# A nanobody against tubulin-specific chaperone A

The target was tubulin-specific chaperone A from a seed plant: MEGIMATIRNLKIKTSTCKRIIKEFHSYEKEVEREAAKTADMKEKGADPYDLKQQENVLAESRMMIPDCRKRLEASLADLKGTLAELEESNQKEGPEIEDARSTTAEVDNFFQTTEG

The starting binder was a 124-residue nanobody: QVQLVESGGGLVQPGGSLRLSCAASGFTFNRVIMNWVRQPPGKGLEWVSGINPRGSPATYADSVEGRFTIIRDNDKKMVYLQMTSLKTEDTAVYYCAREDPFDFALLLDLSAVEGQGTQVTVSS

Co-folded model of the target and the binder:
């Protein structure tokens, strides 16, 4: 009982981590969109070449956050799936935490499928 | 030594506002994601909000989105949480926490916190 309750608590934490990282990914997408628009506007208006180069570096850094975030989500999903499998092997197949973890797993799997492009 | 010092908590009525502060030292502040997490009475830690090293983008848990705003000041090594439209469900001890986006060993871990926290109590 106590070992199962600790594993369920860990399941809740890992479920929340996956949900948080998905939100971060969408926020990074919006950041890239804003920085790309700013870079395009600076080019259109003939901005100083030094200022444009600095802005291009900011945009490049913003774009790199996306694959890094994807790597974090992959690791977090593997961790969540492992914890869920541990509970299923212990014949713990029901409960709100387990259903949330399953739903979140499906959401992340769909996320990877739709963002592979 | 890493130090995170939270302040600004207090007792407010539902619908009220508070601003929490977090003073940071002992690490490269402008390299890390800063987060707010909270611990409601008798519950575990839950993530509230996060903000990237440059101060954008910010992210929020569904339960606080539209009501809370996270801000950072890298020159002063401060993180703030502006809370509005407070609900009794927001009653908790609030902590700030760091996460290094380039060091997987420093991913946000909701099993432990580094600061003392600041108590927010929303009650009529």
């Amino acid at each position: 009982m106590e070992g199962i309750m600790a594993t369920i608590r860990n399941l809740k934490i890992k479920t929340s981590t996956c949900k948080r990282i998905i939100k971060e990914f969408h926020s990074y997408e919006k950041e890239v969109e804003r920085e790309a628009a700013k870079t395009a506007d600076m080019k259109e208006k003939g901005a100083d070449p030094y200022d444009l180069k600095q802005q291009e570096n900011v945009l490049a850094e913003s774009r790199m956050m996306i694959p890094d975030c994807r790597k974090r989500l992959e690791a977090s999903l593997a961790d969540l799936k492992g914890t869920l499998a541990e509970l299923e092997e212990s014949n713990q197949k029901e409960g709100p935490e387990i259903e949330d973890a399953r739903s979140t797993t499906a959401e992340v799997d769909n996320f990877f499928q739709t963002t592979e492009g | 030594q890493v130090q995170l010092v939270e302040s600004g908590g207090g007792l407010v009525q539902p619908g009220g506002s508070l601003r929490l502060s977090c003073a940071a030292s002992g690490f490269t502040f402008n390299r890390v994601i800063m987060n707010w997490v909270r611990q409601p009475p008798g519950k575990g830690l839950e993530w509230v909000s996060g903000i990237n090293p440059r101060g954008s983008p910010a992210t929020y848990a569904d339960s606080v989105e539209g009501r809370f705003t996270i801000i950072r000041d890298n020159d002063k090594k401060m993180v703030y949480l502006q809370m509005t439209s407070l609900k009794t469900e927001d009653t908790a001890v609030y902590y700030c926490a760091r996460e290094d986006p380039f060091d997987f060993a420093l991913l946000l871990d909701l099993s432990a916190v580094e600061g003392q926290g600041t108590q927010v109590t929303v009650s009529s």

The site lay on the target's helices. It ran from I13 through basic R20 and K23 to Y28 and E31, with M65 and R72 alongside. Residues are numbered sequentially along each chain, not by an antibody scheme.

All structures and outcomes were computed, and none was measured in a laboratory. Each round modified the running best, and only improvements were carried forward.

## Round 1: T59E

By the model's reckoning, the T59E variant was a far weaker binder than the starting design. Binder T59 had rested against the target's E24. The variant could not be placed reliably, but a glutamate there would plausibly bring two negative charges together.

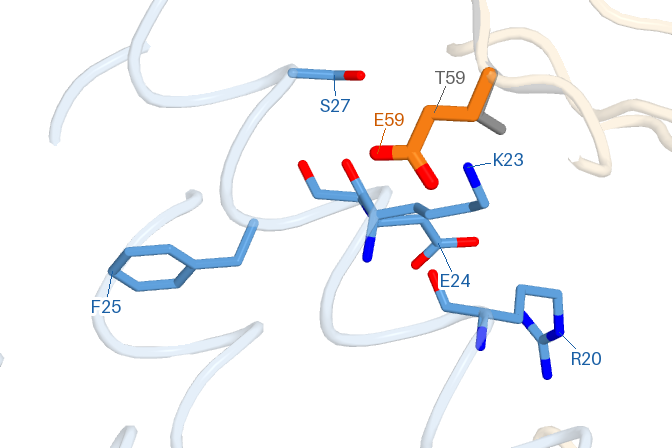
T59E overlaid on the earlier pose near target K23, E24 and S27, with the old side chain gray, the new one orange and target residues blue. Each close-up shows one of several predicted models, with close polar atoms joined by dashes; some don't hold up in repeat predictions, and the text doesn't count them.

## Round 2: S56T and P101I

Predicted binding with S56T and P101I worsened. Binder S56 had hydrogen-bonded to target E31 and R34, while binder P101 lay against target M65. Both replacements branch close to the backbone and may have fitted poorly, but no dependable pose emerged, and their effects could not be separated.

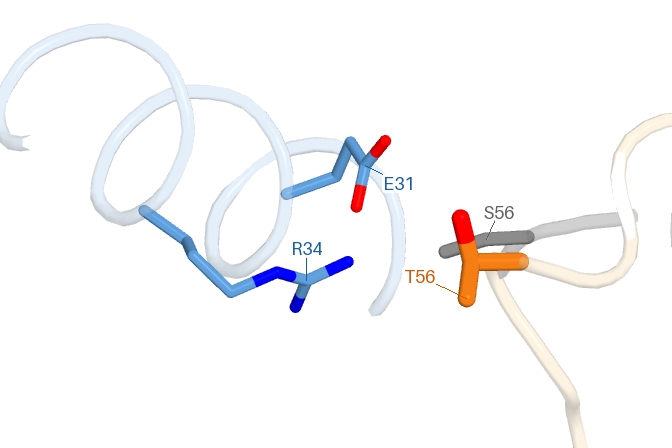
S56T beside target E31 and R34.

## Round 3: I33P

Scoring I33P suggested much poorer binding to the target. Binder I33 had only grazed target Y28 and R72, so it had little direct contact to lose. The variant's placement was uncertain. Proline lacks a backbone amide hydrogen and may have distorted the strand supporting the binding loops.

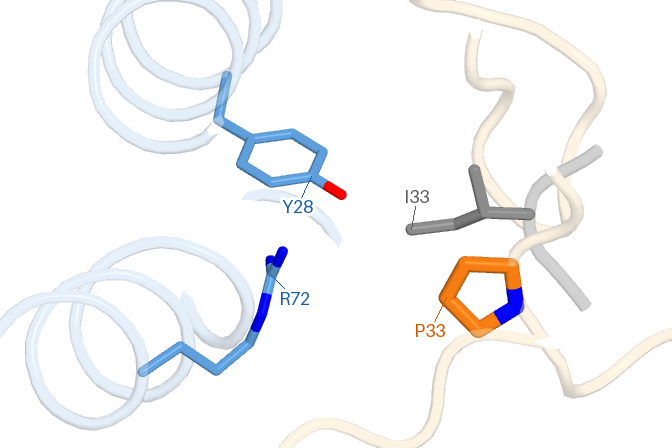
I33P with target Y28 and R72.

## Round 4: F102G

The F102G substitution lowered predicted affinity. The binder's F102 ring had leaned on target M65, a favorable pairing of nonpolar groups. Glycine removed the ring and probably loosened the loop, although the new arrangement was too uncertain to interpret.

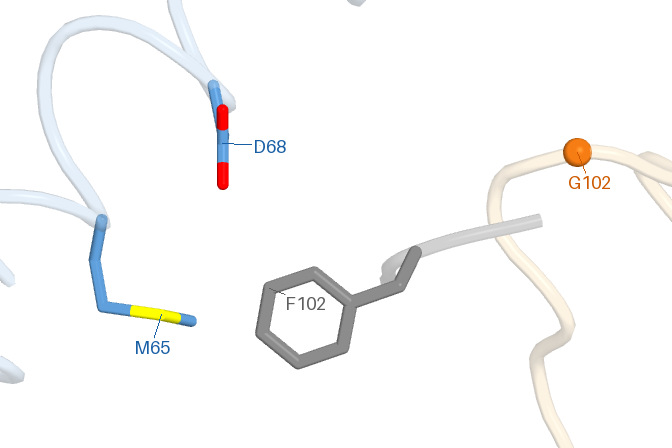
F102G overlaid on the earlier pose near target M65 and D68.

## Round 5: P57A

The model rated the P57A variant a stronger binder than the running best. Binder P57 had touched target S27, Y28 and E31, and alanine retained the contacts with S27 and Y28. Nearby, binder S56 gained a backbone hydrogen bond to target R34, and binder T59 reached target K23.

Removing the proline ring may have let this segment settle against the helix, outweighing the loss of binder N52's hydrogen bond to target Y28 and binder R54's salt bridge to target E61. P57A was carried forward.

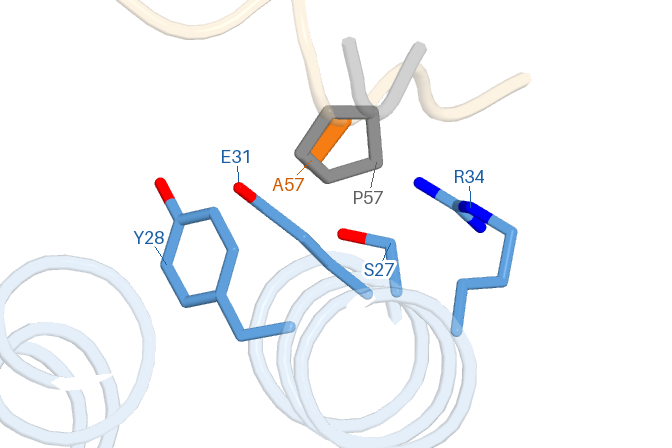
P57A among target S27, Y28, E31 and R34.

## Round 6: N52Y

Modelled binding with N52Y worsened sharply. Binder N52 had sat against target Y28, and the tyrosine variant found no trustworthy pose. A large ring was probably hard to accommodate in a space that suited a compact amide.

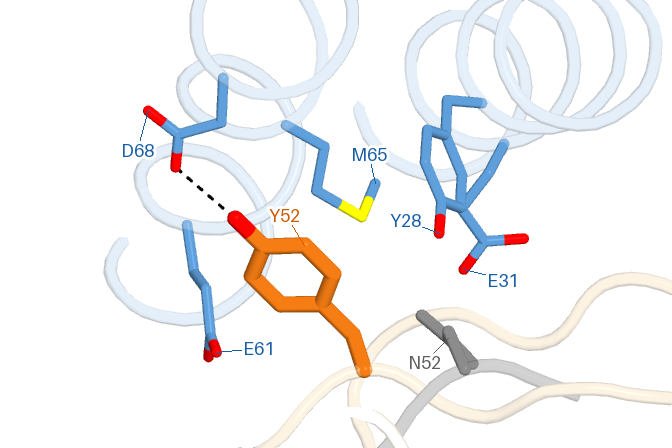
N52Y with target Y28, E31, E61 and M65.

## Round 7: N52F

The calculation for N52F pointed to poorer binding. Phenylalanine kept the asparagine's contact with target Y28 and extended to target E24 and S27. The wider contact brought no benefit, perhaps because it covered polar groups without offering hydrogen bonds. Both aromatic replacements were consistent with limited room here.

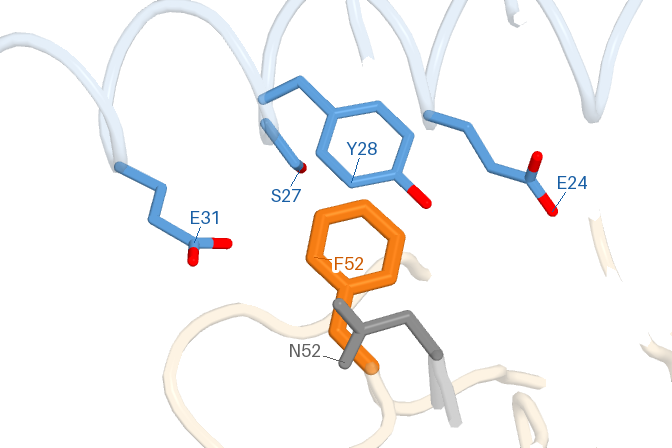
N52F with target E24, S27, Y28 and E31.

## Round 8: E99R

E99R reduced the binder's expected affinity. Binder E99 had formed salt bridges with target R20 and R72. The variant's contacts could not be assigned with confidence, but reversing the charge would be expected to turn those attractions into repulsion.

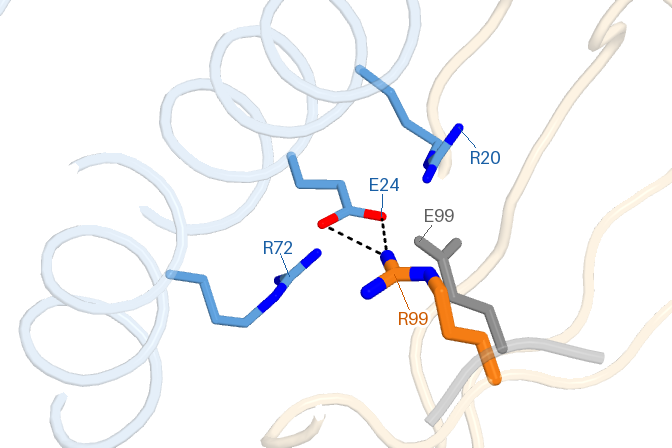
E99R near target R20, E24 and R72.

## Round 9: A105E

The A105E variant was predicted to bind more strongly than the running best. Neither alanine nor glutamate made a steady target contact, so direct interactions did not explain the gain.

Elsewhere, binder R54 recovered its salt bridge to target E61, binder L107 and D109 met target I13, and binder E99 lost its bridge to target R72. The added negative charge may have suited the site's basic residues at a distance. A105E joined P57A in the running best.

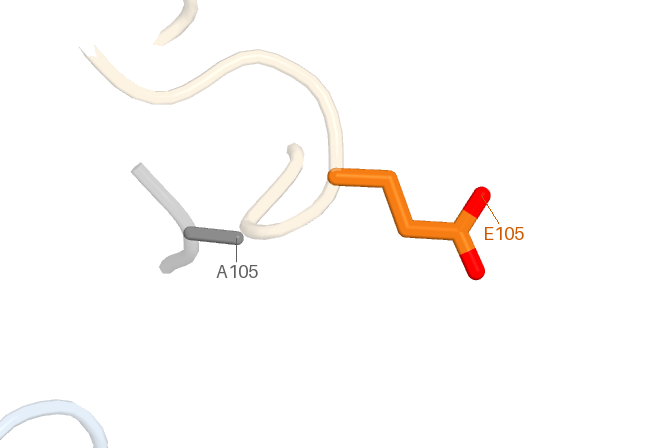
A105E with the old binder overlaid on the new pose and no target residue close enough to draw.

## Round 10: E99Q

Computed binding with E99Q fell steeply. Binder E99 had still paired with target R20, whereas glutamine held no steady contact. The pose shifted, and binder L107 left target I13. Since glutamine is nearly the same size as glutamate, this result and E99R together implied that the negative charge mattered.

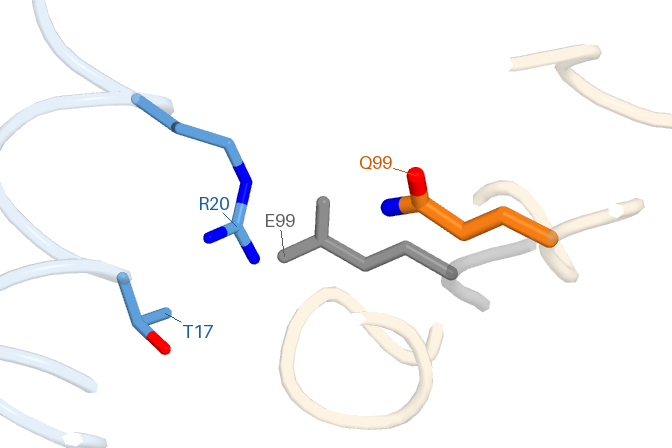
E99Q near target T17 and R20.

## Round 11: I33Y

Scoring I33Y suggested weaker binding. Binder I33 had only brushed target E24 and R72, while tyrosine hydrogen-bonded to target Y28, as did binder N52. However, binder P101 lost a backbone hydrogen bond to target R72, and binder F104 left target A75. The local gains apparently did not repay the disturbance to the long third binding loop.

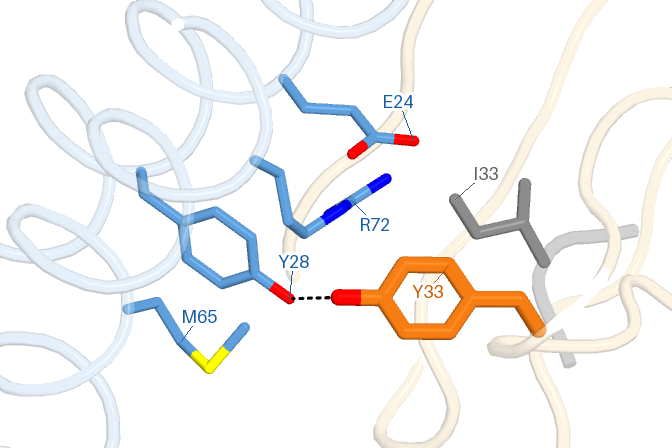
I33Y with target E24, Y28, M65 and R72.

## Round 12: L107W

L107W lowered the modelled affinity. Binder L107 had made a hydrophobic contact with target I13, but tryptophan merely skimmed target T17 and S76. Binder P101 also lost its backbone hydrogen bond to target R72. The broad, rigid ring seemed unable to sit where leucine had.

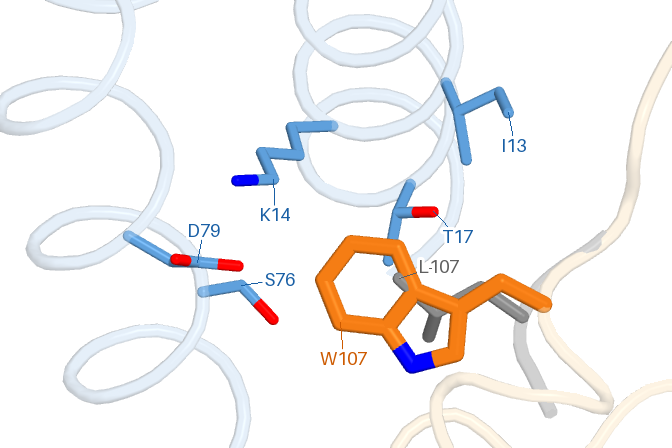
L107W near target I13, T17 and S76.

## Round 13: F104W

In the model's estimate, the F104W variant was a weaker binder than the running best. Tryptophan kept phenylalanine's contact with target A75, reached target R72 and made a backbone hydrogen bond to target R20. Salt bridges formed elsewhere too, but binder P101 separated from target R72, and binder N52 no longer packed against target Y28. These mixed changes did not clearly explain the decline.

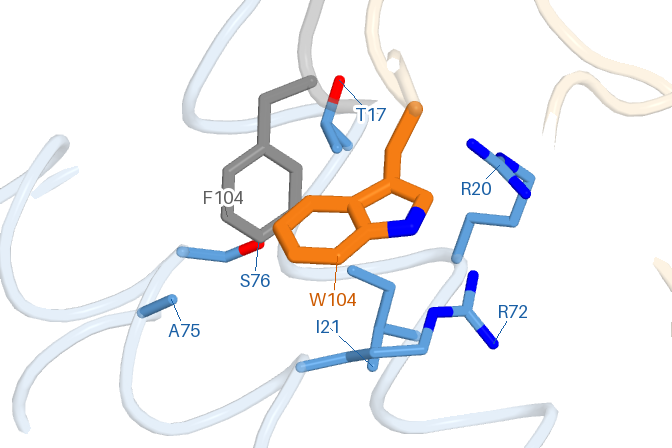
F104W among target R20, I21, R72 and A75.

## Round 14: N52I

Predicted binding with N52I became much worse. Isoleucine touched target E31 as well as the original partner, Y28, but the pose moved. Despite new contacts elsewhere, binder A57, P101 and F104 lost their packing against target Y28, R72 and A75, respectively. Like the aromatic substitutions, this suggested a preference for a small polar side chain.

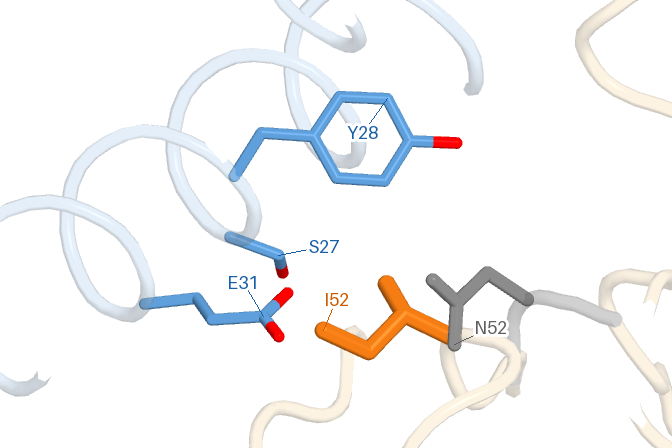
N52I beside target S27, Y28 and E31.

## Round 15: D109G

The calculation for D109G indicated far poorer binding. Binder D109 had rested on target I13, which glycine scarcely reached. Binder L107 also lost I13, and binder P101 lost its backbone hydrogen bond to target R72, although binder E99 regained its bridge to that arginine. Glycine's flexibility may have unsettled the loop.

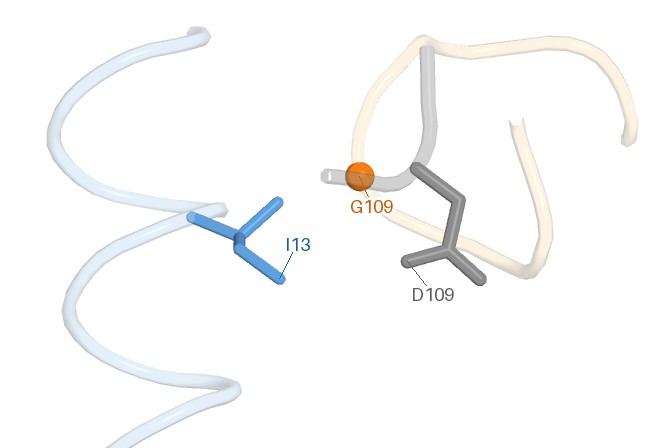
D109G near target I13, with the old binder overlaid on the new pose.

## Round 16: L108M

L108M decreased computed affinity. Methionine lay against target R20, as leucine had. The loop gained contacts with target D68 and R72, while binder L107 came away from target I13. That loss may have contributed, but the contact at position 108 itself offered no explanation.

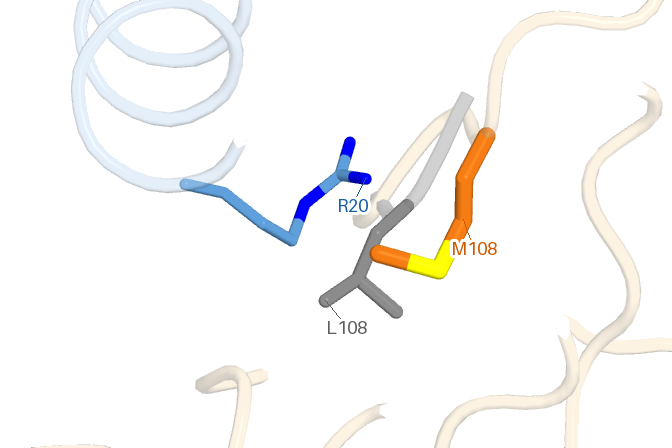
L108M beside target R20.

## Round 17: S56Y

The model judged the S56Y variant a much weaker binder than the running best. Binder S56 had made a hydrogen bond to target E31 and a backbone hydrogen bond to target R34. Tyrosine simply lay against E31, and binder R54 lost a salt bridge to the same glutamate. The ring probably disrupted a closely fitted polar network.

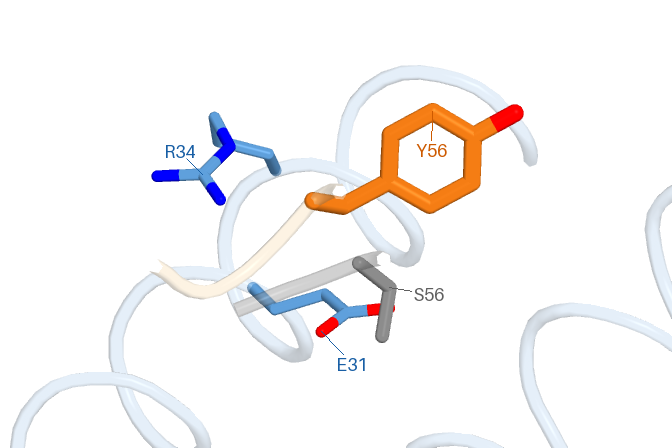
S56Y with target E31 and R34.

## Round 18: I33Y and L108Y

Predicted binding with I33Y and L108Y improved. Binder Y33 replaced isoleucine's glancing contacts with a hydrogen bond to target Y28, and position 108 moved from target R20 to target I13 and S16. In the shifted pose, binder E65 paired with target K23, while binder F104 gained a backbone hydrogen bond to target R20 and packed against target R72. Binder P101 released that arginine, and binder N52 lost its packing against target Y28.

I33Y alone had been unfavorable, so L108Y evidently helped in its presence. Whether L108Y would have helped alone was not tested. Both substitutions were kept.

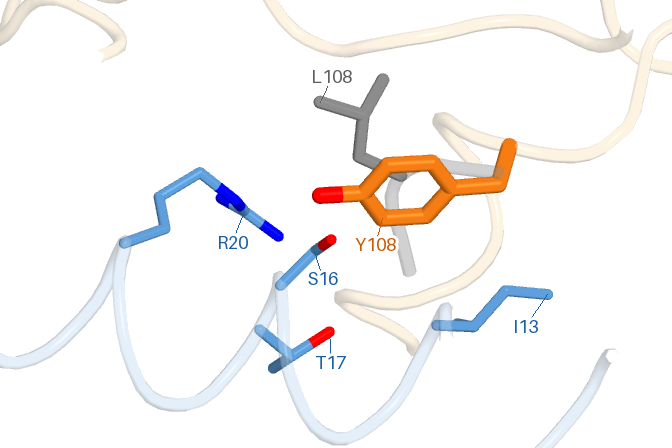
L108Y with target I13, S16, T17 and R20.

## The final design

The best design overall carried I33Y, P57A, A105E and L108Y: QVQLVESGGGLVQPGGSLRLSCAASGFTFNRVYMNWVRQPPGKGLEWVSGINPRGSAATYADSVEGRFTIIRDNDKKMVYLQMTSLKTEDTAVYYCAREDPFDFELLYDLSAVEGQGTQVTVSS

It was predicted to bind far better than the starting nanobody, with moderate confidence in the modelled interface. Binder E105 now touched target I13 and formed a salt bridge with target K14, although it also lay near the like charge of target D79.

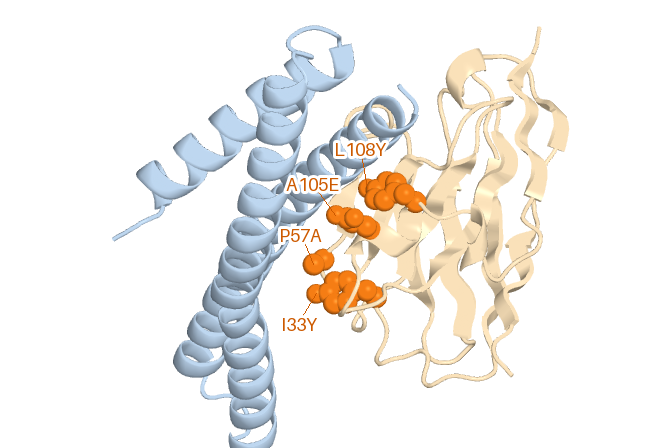
The final complex, with the target pale blue, the binder pale orange and the substituted side chains as orange spheres.

## What the predictions favored

Around target S27, Y28, E31 and R34, the predictions favored compact binder residues: N52 and S56 for hydrogen bonding, and A57 for close packing. Bulky replacements at 52 or 56 fared poorly, even when they touched more of the target.

The target's basic patch favored acidic partners. Binder E99 paired with target R20 and tolerated neither neutralization nor reversal. Binder D62 and E65 paired with target K23, and binder W47 lay across both basic side chains, although these positions were never varied. Acid was not favored everywhere: beside target E24, binder position 59 did much better as threonine.

In the binder's long loop, the favored combination was F104 against target I21 and R72, E105 near target K14, and Y108 on target I13 and S16, accompanied by binder Y33 bonding to target Y28. The predictions argued against glycine at binder positions 102 and 109, tryptophan at 104 and 107, methionine at 108 and proline at 33. Overall, they favored matched charges, small side chains where the fit was close, and a loop that stayed in contact with target I13.